# Side-chain swaps in a minibinder for a Ryr domain protein

The target is a ryanodine receptor Ryr domain-containing protein.

Target sequence: MKSSPRKIARTAHDAIRRFNLILGDTDTLWKEEPEKVKRVWTKHVTYIIDHPDSDARTVHELWRNYKEGEGWIFGEDKSRDEKTHPCLTSYDELHEIEKMKYYIFIETVLEQSK

Starting binder: DEEKEDELEEIKDLLKILDRIAKRIKEKIKRGGKKNSSDDKLLEILEKIAEIVKEELKKLLKKQ

The two are predicted to dock like this:
């Protein structure tokens, strides 16, 4: 059976979480993510399934539009209290390591949706 | 135990995904001709991360 978009979203989330852990960052377990966040991951998975030629730039803009819609702005440090995130920039200004997360997301979705 | 087996599987899955990304970038360079500094930097970072992931996998397999 094909994996549902929600199951694919968990798989992509876990892969990116493992990537972040290897880089020395902490990250949230899927089961601890708010339902709102899980729905956003699932929505973005569905988008990639429907548009399989999407690239990392597109995924960045999906994430950015969501964050900015929630009131987040650019800041050098990630802060939930101040709603700042260092990746709220244009795609071309991202460090290459941050772009890798989008490649992981897309590759995972395309692999799991076959 | 069960947590170790889940971690091992996650690391194996991540390594497979990183390998596919690397192959896709290398194919882009071959087809498109001129590689740019962004592609070079991405491949360099990818190779360093893949090496770290492989070392983590080796350590887990030896303890198994």
């Amino acid at each position: 059976m094909k994996s549902s978009p929600r199951k694919i979203a968990r798989t992509a989330h876990d892969a990116i979480r493992r990537f972040n852990l290897i880089l020395g960052d902490t990250d949230t377990l899927w089961k601890e993510e708010p339902e709102k966040v899980k729905r956003v991951w699932t929505k973005h998975v569905t988008y990639i399934i429907d548009h399989p030629d999407s690239d990392a730039r597109t995924v960045h803009e999906l994430w950015r539009n969501y964050k900015e819609g929630e009131g987040w702005i650019f800041g050098e440090d990630k802060s939930r209290d101040e709603k700042t995130h260092p990746c709220l920039t244009s795609y071309d200004e991202l460090h290459e390591i941050e772009k890798m997360k989008y490649y992981i997301f897309i590759e995972t979705v395309l692999e799991q949706s076959k | 135990d069960e947590e170790k087996e889940d971690e091992l599987e996650e690391i194996k899955d991540l390594l497979k995904i990183l390998d596919r990304i690397a192959k896709r970038i290398k194919e882009k360079i071959k087809r498109g001709g001129k590689k740019n500094s962004s592609d070079d930097k991405l491949l360099e970072i990818l190779e360093k991360i893949a090496e770290i992931v492989k070392e983590e996998l080796k350590k887990l397999l030896k303890k198994q």

All structures and binding outcomes here are computed predictions, not measurements.

## Candidate 1

Q: Should Leu14Ser/Ile45Glu be considered a downgrade from the starting design?

A: Yes, a large predicted downgrade. Binder Leu14, on helix 1, lies against target Arg18, Phe19 and Ile104, while Ile45, on helix 2, touches target Glu96. The variant has no reliable placement on the target. Serine probably leaves a hydrophobic patch uncovered, though the two swaps cannot be judged separately. The starting sequence remains the working design.

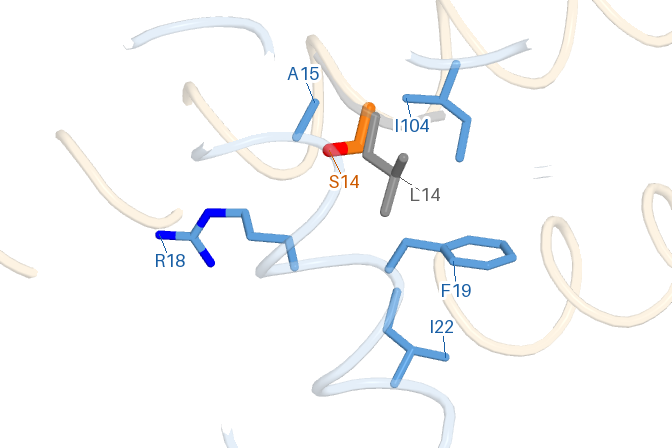
Leu14Ser, with the old side chain in gray, the new one in orange, and target residues including Arg18, Phe19 and Ile104 in blue. Dashes in these pictures mark polar contacts in a single prediction; the text follows the consensus of the predictions, so the two can differ.

## Candidate 2

Q: True or false: with Ile17Val/Leu18Val/Ser38Asp, the binder is predicted to bind less well than the working design.

A: True, predicted binding weakens. Binder Ile17 and Leu18 both touch target Ile104, with Ile17 also reaching target Glu107, and binder Ser38 hydrogen-bonds to target Glu96. No dependable bound arrangement emerges after the swaps. The shorter valines may cover target Ile104 less well, and all three swaps are dropped.

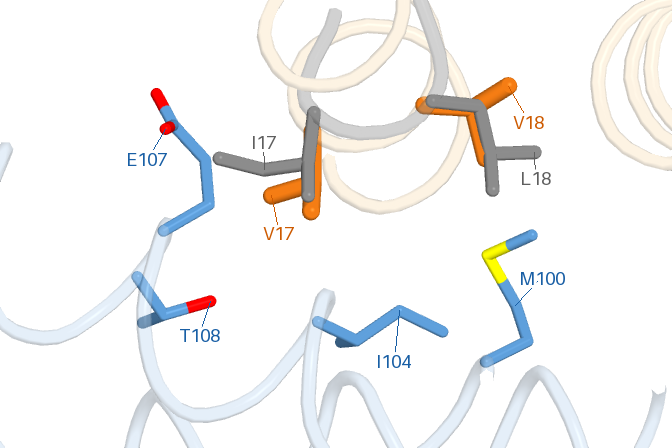
Ile17Val/Leu18Val beside target Met100, Ile104, Glu107 and Thr108.

## Candidate 3

Q: Does the Ile21Thr variant lose affinity for the target?

A: Yes, predicted affinity falls sharply. Binder Ile21, on helix 1, nestles among target Met100, Tyr103, Ile104 and Glu107. With threonine, the binder's placement becomes uncertain. Burying a hydroxyl in this largely nonpolar spot is probably costly, and isoleucine stays.

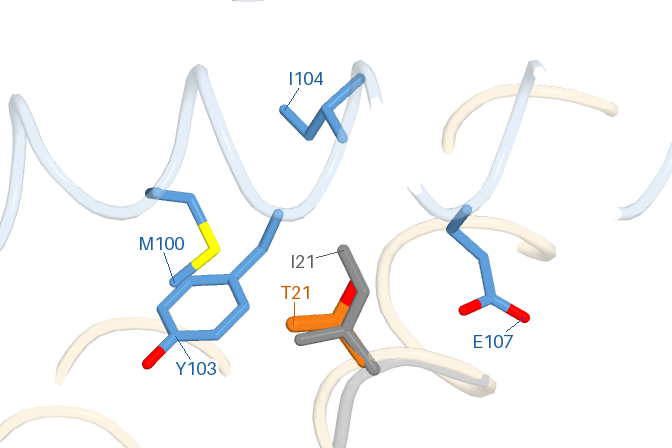
Ile21Thr, overlaid on the earlier design's pose, among target Met100, Tyr103, Ile104 and Glu107.

## Candidate 4

Q: Is Lys4Leu/Ile49Val a step down from the working design?

A: No, it is a predicted step up. On binder helix 2, Ile49 touches target Phe19 and Ile97, whereas valine touches only Phe19. Binder position 4 has no lasting contact before or after. The contacts do not explain the gain, but both swaps enter the working design.

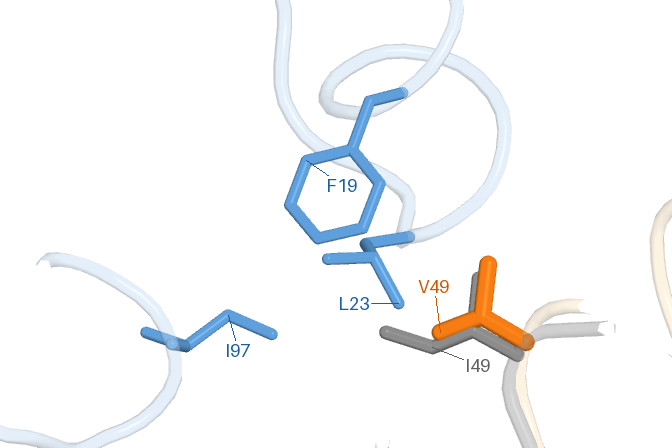
Ile49Val near target Phe19, Leu23 and Ile97.

## Candidate 5

Q: True or false: Arg20Tyr/Ile21Arg weakens the binder's modelled hold on the target.

A: True, the modelled hold is far weaker. Binder Arg20 forms salt bridges with target Glu107 and Glu111, and Ile21 rests on target Tyr103, Ile104 and Glu107. The variant finds no convincing position. Tyrosine cannot form those bridges, and arginine puts a charge in a hydrophobic seat, so either could be responsible. Neither is kept.

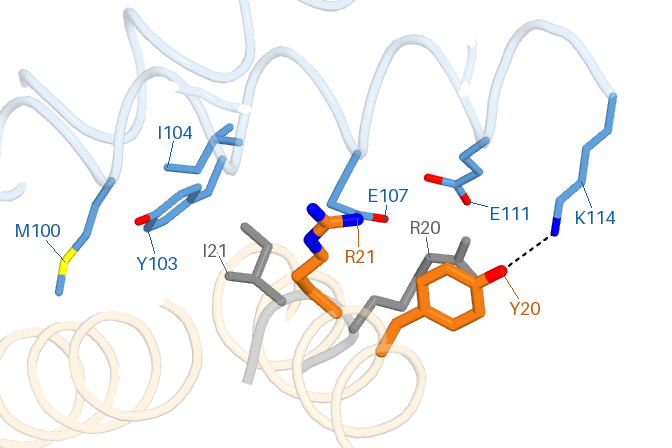
Arg20Tyr/Ile21Arg with target Tyr103, Ile104, Glu107 and Glu111.

## Candidate 6

Q: Does Ile52Met cost the binder affinity?

A: No, it gains predicted affinity. Both side chains reach from helix 2 to target Ile22. With methionine present, binder Glu56 also meets that residue, and binder Ile11 meets target Arg18. The flexible, unbranched chain may let the helices settle more snugly. Met52 joins the working design.

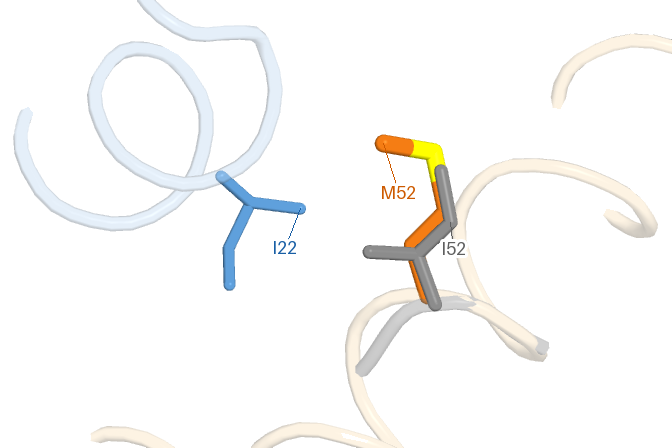
Ile52Met beside target Ile22.

## Candidate 7

Q: Should Glu7Thr/Ile21Val/Lys54Arg count as a downgrade?

A: No, it is a computed upgrade. Binder position 7 gives up its salt bridge to target Arg18 and now only grazes it. Val21 retains the contacts with target Tyr103, Ile104 and Glu107, while position 54 still has no consistent partner. Binder Ser38 moves its hydrogen bond from target Glu96 to Lys99.

All three swaps carry forward, with none individually credited. Valine is about the size of threonine, which suggests that polarity was the trouble with Ile21Thr.

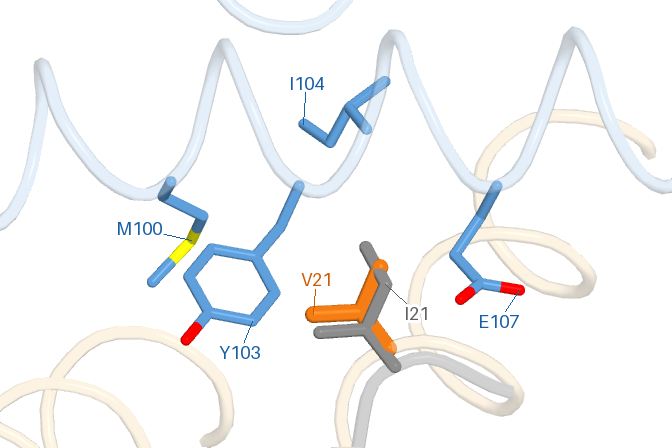
Ile21Val among target Met100, Tyr103, Ile104 and Glu107.

## Candidate 8

Q: True or false: with Asp1Ser/Val53Ala, predicted binding falls short of the working design's.

A: False, it is predicted to bind better. On helix 2, Ala53 touches target Ile22 as valine does, and the binder's first residue stays uninvolved. Binder Val49 gains target Leu23, while binder Arg24 loses its packing against target Glu107 but keeps the salt bridge. A smaller residue at 53 may let helix 2 approach more closely. Both swaps are adopted.

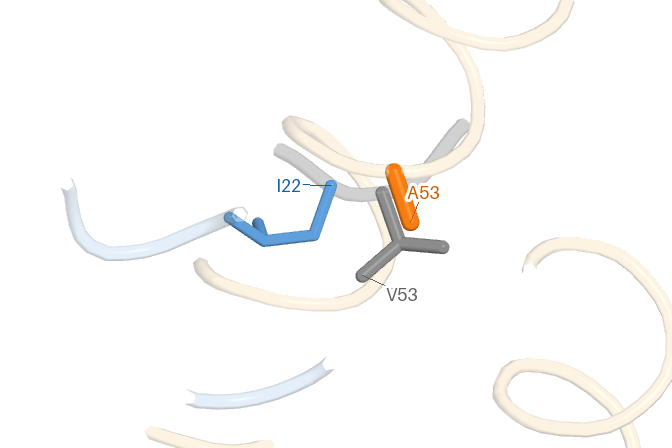
Val53Ala next to target Ile22.

## Candidate 9

Q: Does the Lys23Arg/Lys28Gln variant give up affinity?

A: No, predicted affinity is about the same. Neither of these helix 1 positions engages the target consistently, before or after, which probably explains the indifference. The working design keeps its lysines.

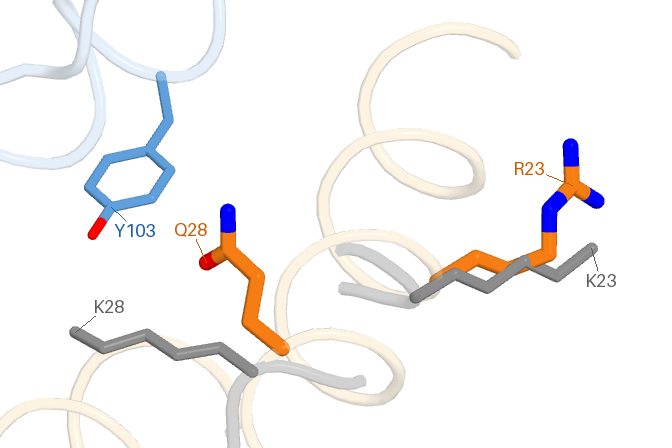
Lys23Arg/Lys28Gln shown with target Tyr103.

## Candidate 10

Q: Would Arg24Asp/Leu42Asn be a setback for the working design?

A: Yes, a large predicted setback. Binder Arg24 forms a salt bridge with target Glu107, where aspartate sets two negative charges side by side. On helix 2, Leu42 spans target Glu96, Met100 and Tyr103, but asparagine keeps only Met100. Binder Ile25 also loses target Tyr103. Repulsion and thinner packing may both contribute, and the swaps are discarded.

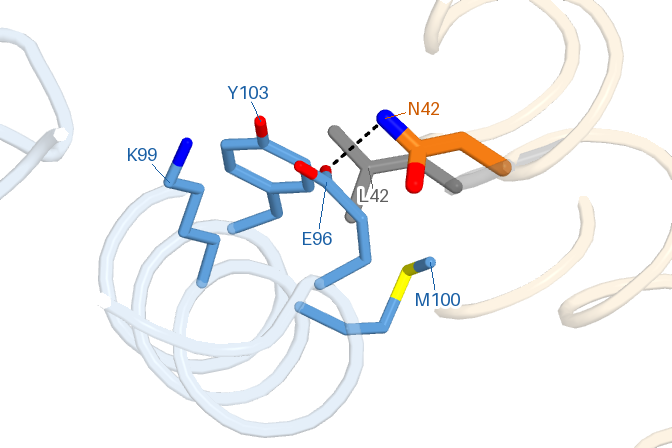
Leu42Asn facing target Glu96, Lys99, Met100 and Tyr103.

## Candidate 11

Q: True or false: Leu14Val/Ile45Ala is expected to bind less well than the working design.

A: True, expected binding is much weaker. Binder Val14 still touches target Arg18 and Phe19 and adds Ile22. Ala45, however, only brushes target Glu96 and Met100, where isoleucine covers both along with Ile97. Binder Ile11 and Met52 lose target Arg18 and Ile22, respectively. Trimming both helices probably loosens the fit, and neither swap stays.

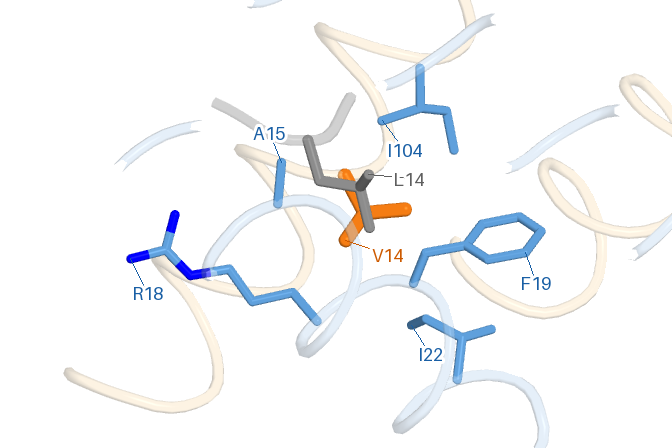
Leu14Val near target Arg18, Phe19 and Ile22.

## Candidate 12

Q: Is affinity lost with Leu42Phe/Met52Glu?

A: Yes, predicted affinity drops. Binder Phe42 keeps leucine's partners and adds target Lys99. Glu52 still touches target Ile22, but binder Ala53 and Glu56 no longer do. A carboxylate may suit that hydrophobic spot poorly, although the bulky ring could also be at fault. The working design is unchanged.

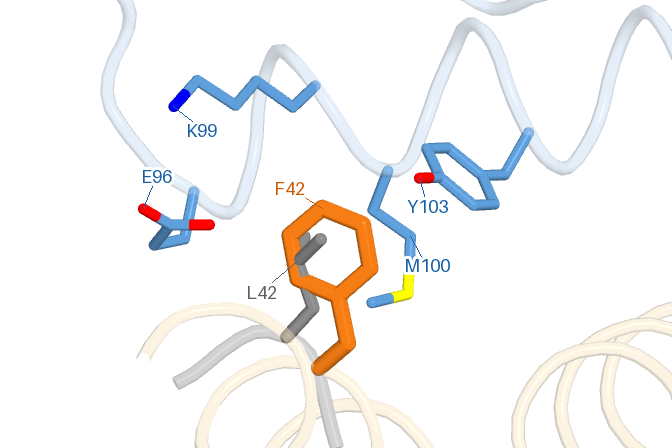
Leu42Phe with target Glu96, Lys99, Met100 and Tyr103.

## Candidate 13

Q: Should Thr7Ile/Ile45Glu/Lys58Ala be regarded as a downgrade?

A: No, the prediction is essentially a lateral move. Binder Glu45 keeps target Glu96 but loses Ile97 and Met100. Ile7 leans more fully on target Arg18, and position 58 stays off the interface. Binder Val21 gains target Ile104, and binder Met52 gains target Leu23. Gains may offset losses, and the swaps are not adopted. The result points to Leu14Ser as the likelier problem in Candidate 1.

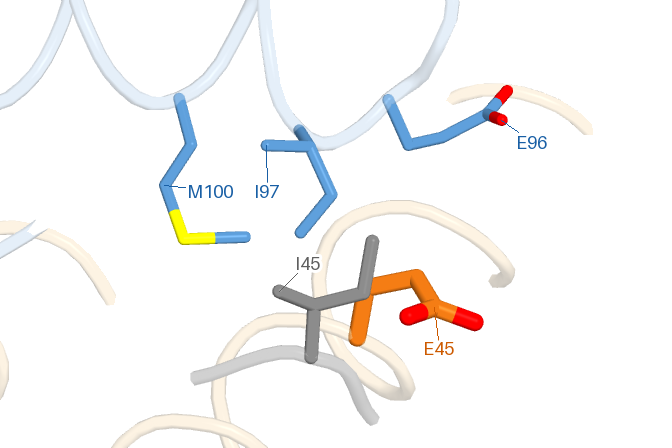
Ile45Glu beside target Glu96, Ile97 and Met100.

## Candidate 14

Q: True or false: Leu14Glu/Ile17Gln/Leu42Met reduces computed binding.

A: True, computed binding is far poorer. The binder shifts, and its Glu14 forms a salt bridge with target Arg18 as its Glu10 loses one. Gln17 merely skims target Ile104, where isoleucine covers Ile104, Glu107 and Thr108. Met42 trades target Glu96 for Lys99. Two polar residues on helix 1's hydrophobic face are a plausible cause, and none of the swaps is retained.

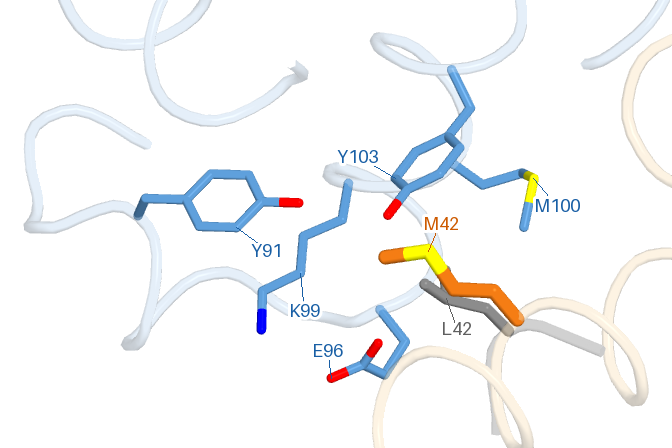
Leu42Met near target Glu96, Lys99, Met100 and Tyr103.

## Candidate 15

Q: Does the Lys16Asn/Ala53Gly variant lose affinity?

A: No, modelled affinity is roughly preserved. Binder Asn16 hydrogen-bonds to target Glu111, where lysine has no regular partner. Gly53 hardly reaches target Ile22, and binder Glu56 loses that contact. These effects may cancel, and the working design stands.

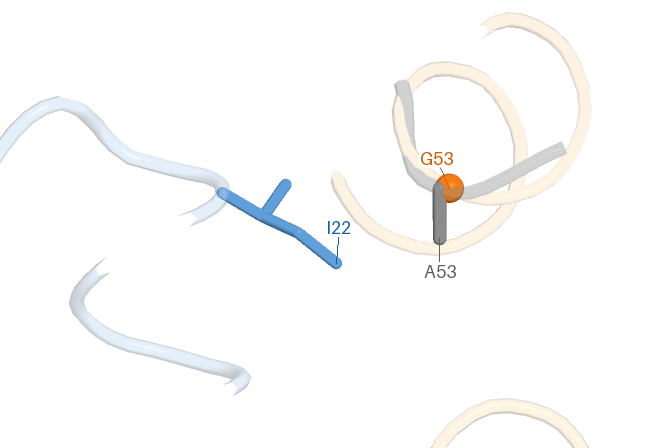
Ala53Gly next to target Ile22.

## Candidate 16

Q: Is Lys41Arg/Val49Lys a step backward?

A: Yes, a large one in the prediction. Binder position 41 still touches target Glu96, and position 49 still meets target Phe19 and Leu23. Elsewhere, binder Ile11 loses target Arg18, and binder Ile45 loses target Ile97. Pressing charged Lys49 against hydrophobic side chains seems a likelier cause than the conservative swap at 41. Both are dropped.

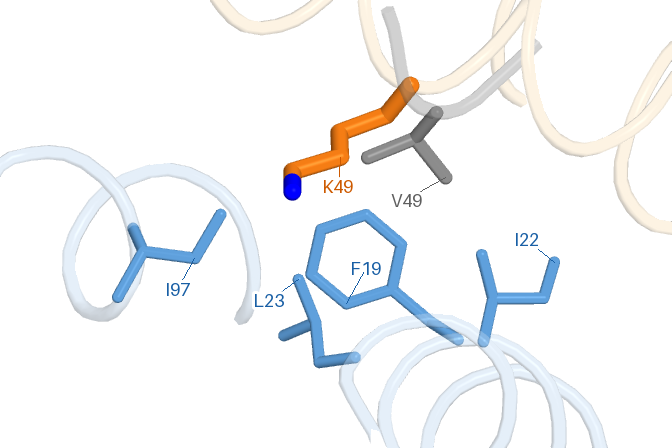
Val49Lys among target Phe19, Ile22, Leu23 and Ile97.

## Candidate 17

Q: True or false: with Ser38Asp/Leu42His, the binder no longer matches the working design's predicted binding.

A: False, it is predicted to bind about as well. Binder His42 preserves leucine's contacts with target Glu96, Met100 and Tyr103 and adds hydrogen bonds to Glu96 and Tyr103. Asp38 replaces a lightly touching serine and brings a like charge near target Glu96. The new bonds may balance that repulsion. Neither swap carries forward.

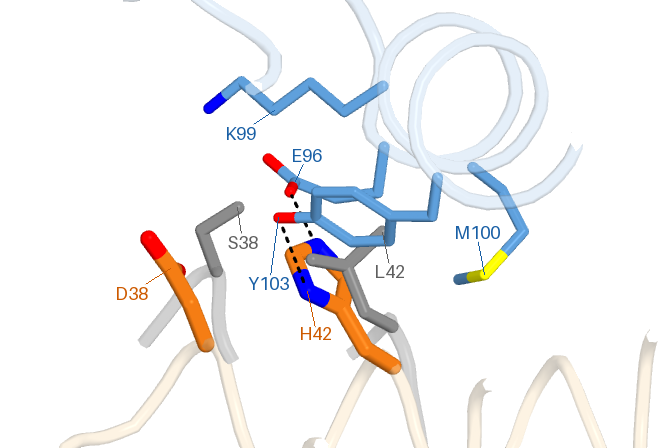
Ser38Asp/Leu42His facing target Glu96, Lys99, Met100 and Tyr103.

## Candidate 18

Q: Does Leu14Gln/Leu46Ala lower affinity for the target?

A: Yes, predicted affinity is lower. Binder Gln14 remains on target Arg18 and Phe19, and Ala46 on target Met100. Binder Val21 gains target Met100 and Ile104, but binder Ile11 and Ala53 lose target Arg18 and Ile22, respectively. An amide and a methyl group probably bury less hydrophobic surface than two leucines, and the leucines stay.

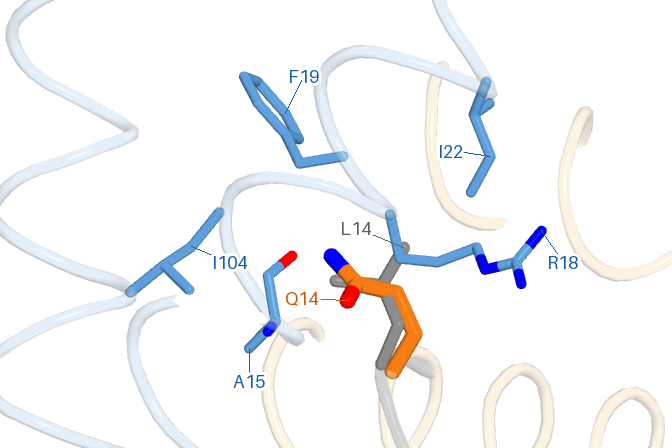
Leu14Gln near target Arg18, Phe19 and Ile104.

## What this target wants from a binder

The best design is Candidate 8, predicted to bind far better than the start. It carries Asp1Ser/Lys4Leu/Glu7Thr/Ile21Val/Ile49Val/Ile52Met/Val53Ala/Lys54Arg.

Final binder: SEELEDTLEEIKDLLKILDRVAKRIKEKIKRGGKKNSSDDKLLEILEKVAEMAREELKKLLKKQ

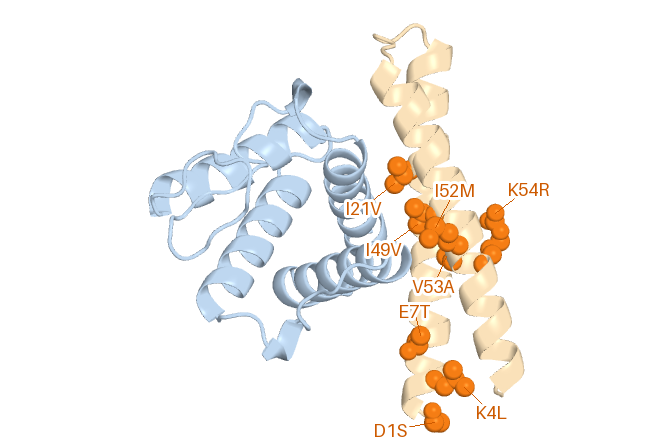
The final complex, with the target in pale blue, the binder in pale orange, and side chains that differ from the start as orange spheres.

The predictions favor a hydrophobic face spread across both binder helices. On helix 1, Leu14 covers target Arg18 and Phe19, Ile17 and Leu18 cover target Ile104, and valine or isoleucine at 21 meets target Tyr103. On helix 2, Leu42, Ile45 and Leu46 gather around target Met100, Val49 sits on target Phe19 and Leu23, and flexible Met52 and small Ala53 meet target Ile22.

At the rim, the favored design pairs opposite charges: binder Glu10 with target Arg18, and binder Arg20 and Arg24 with target Glu107. Some polarity is tolerated near target Glu96, since candidates with binder His42 or Glu45 break even alongside other swaps.

The clearest thing to avoid is a polar side chain at binder position 21. Combined swaps also argue, less directly, against smaller or polar residues at 14 and 17, charges at 49 and 52, an acid at 24, and trimming the central hydrophobic residues of both helices at once.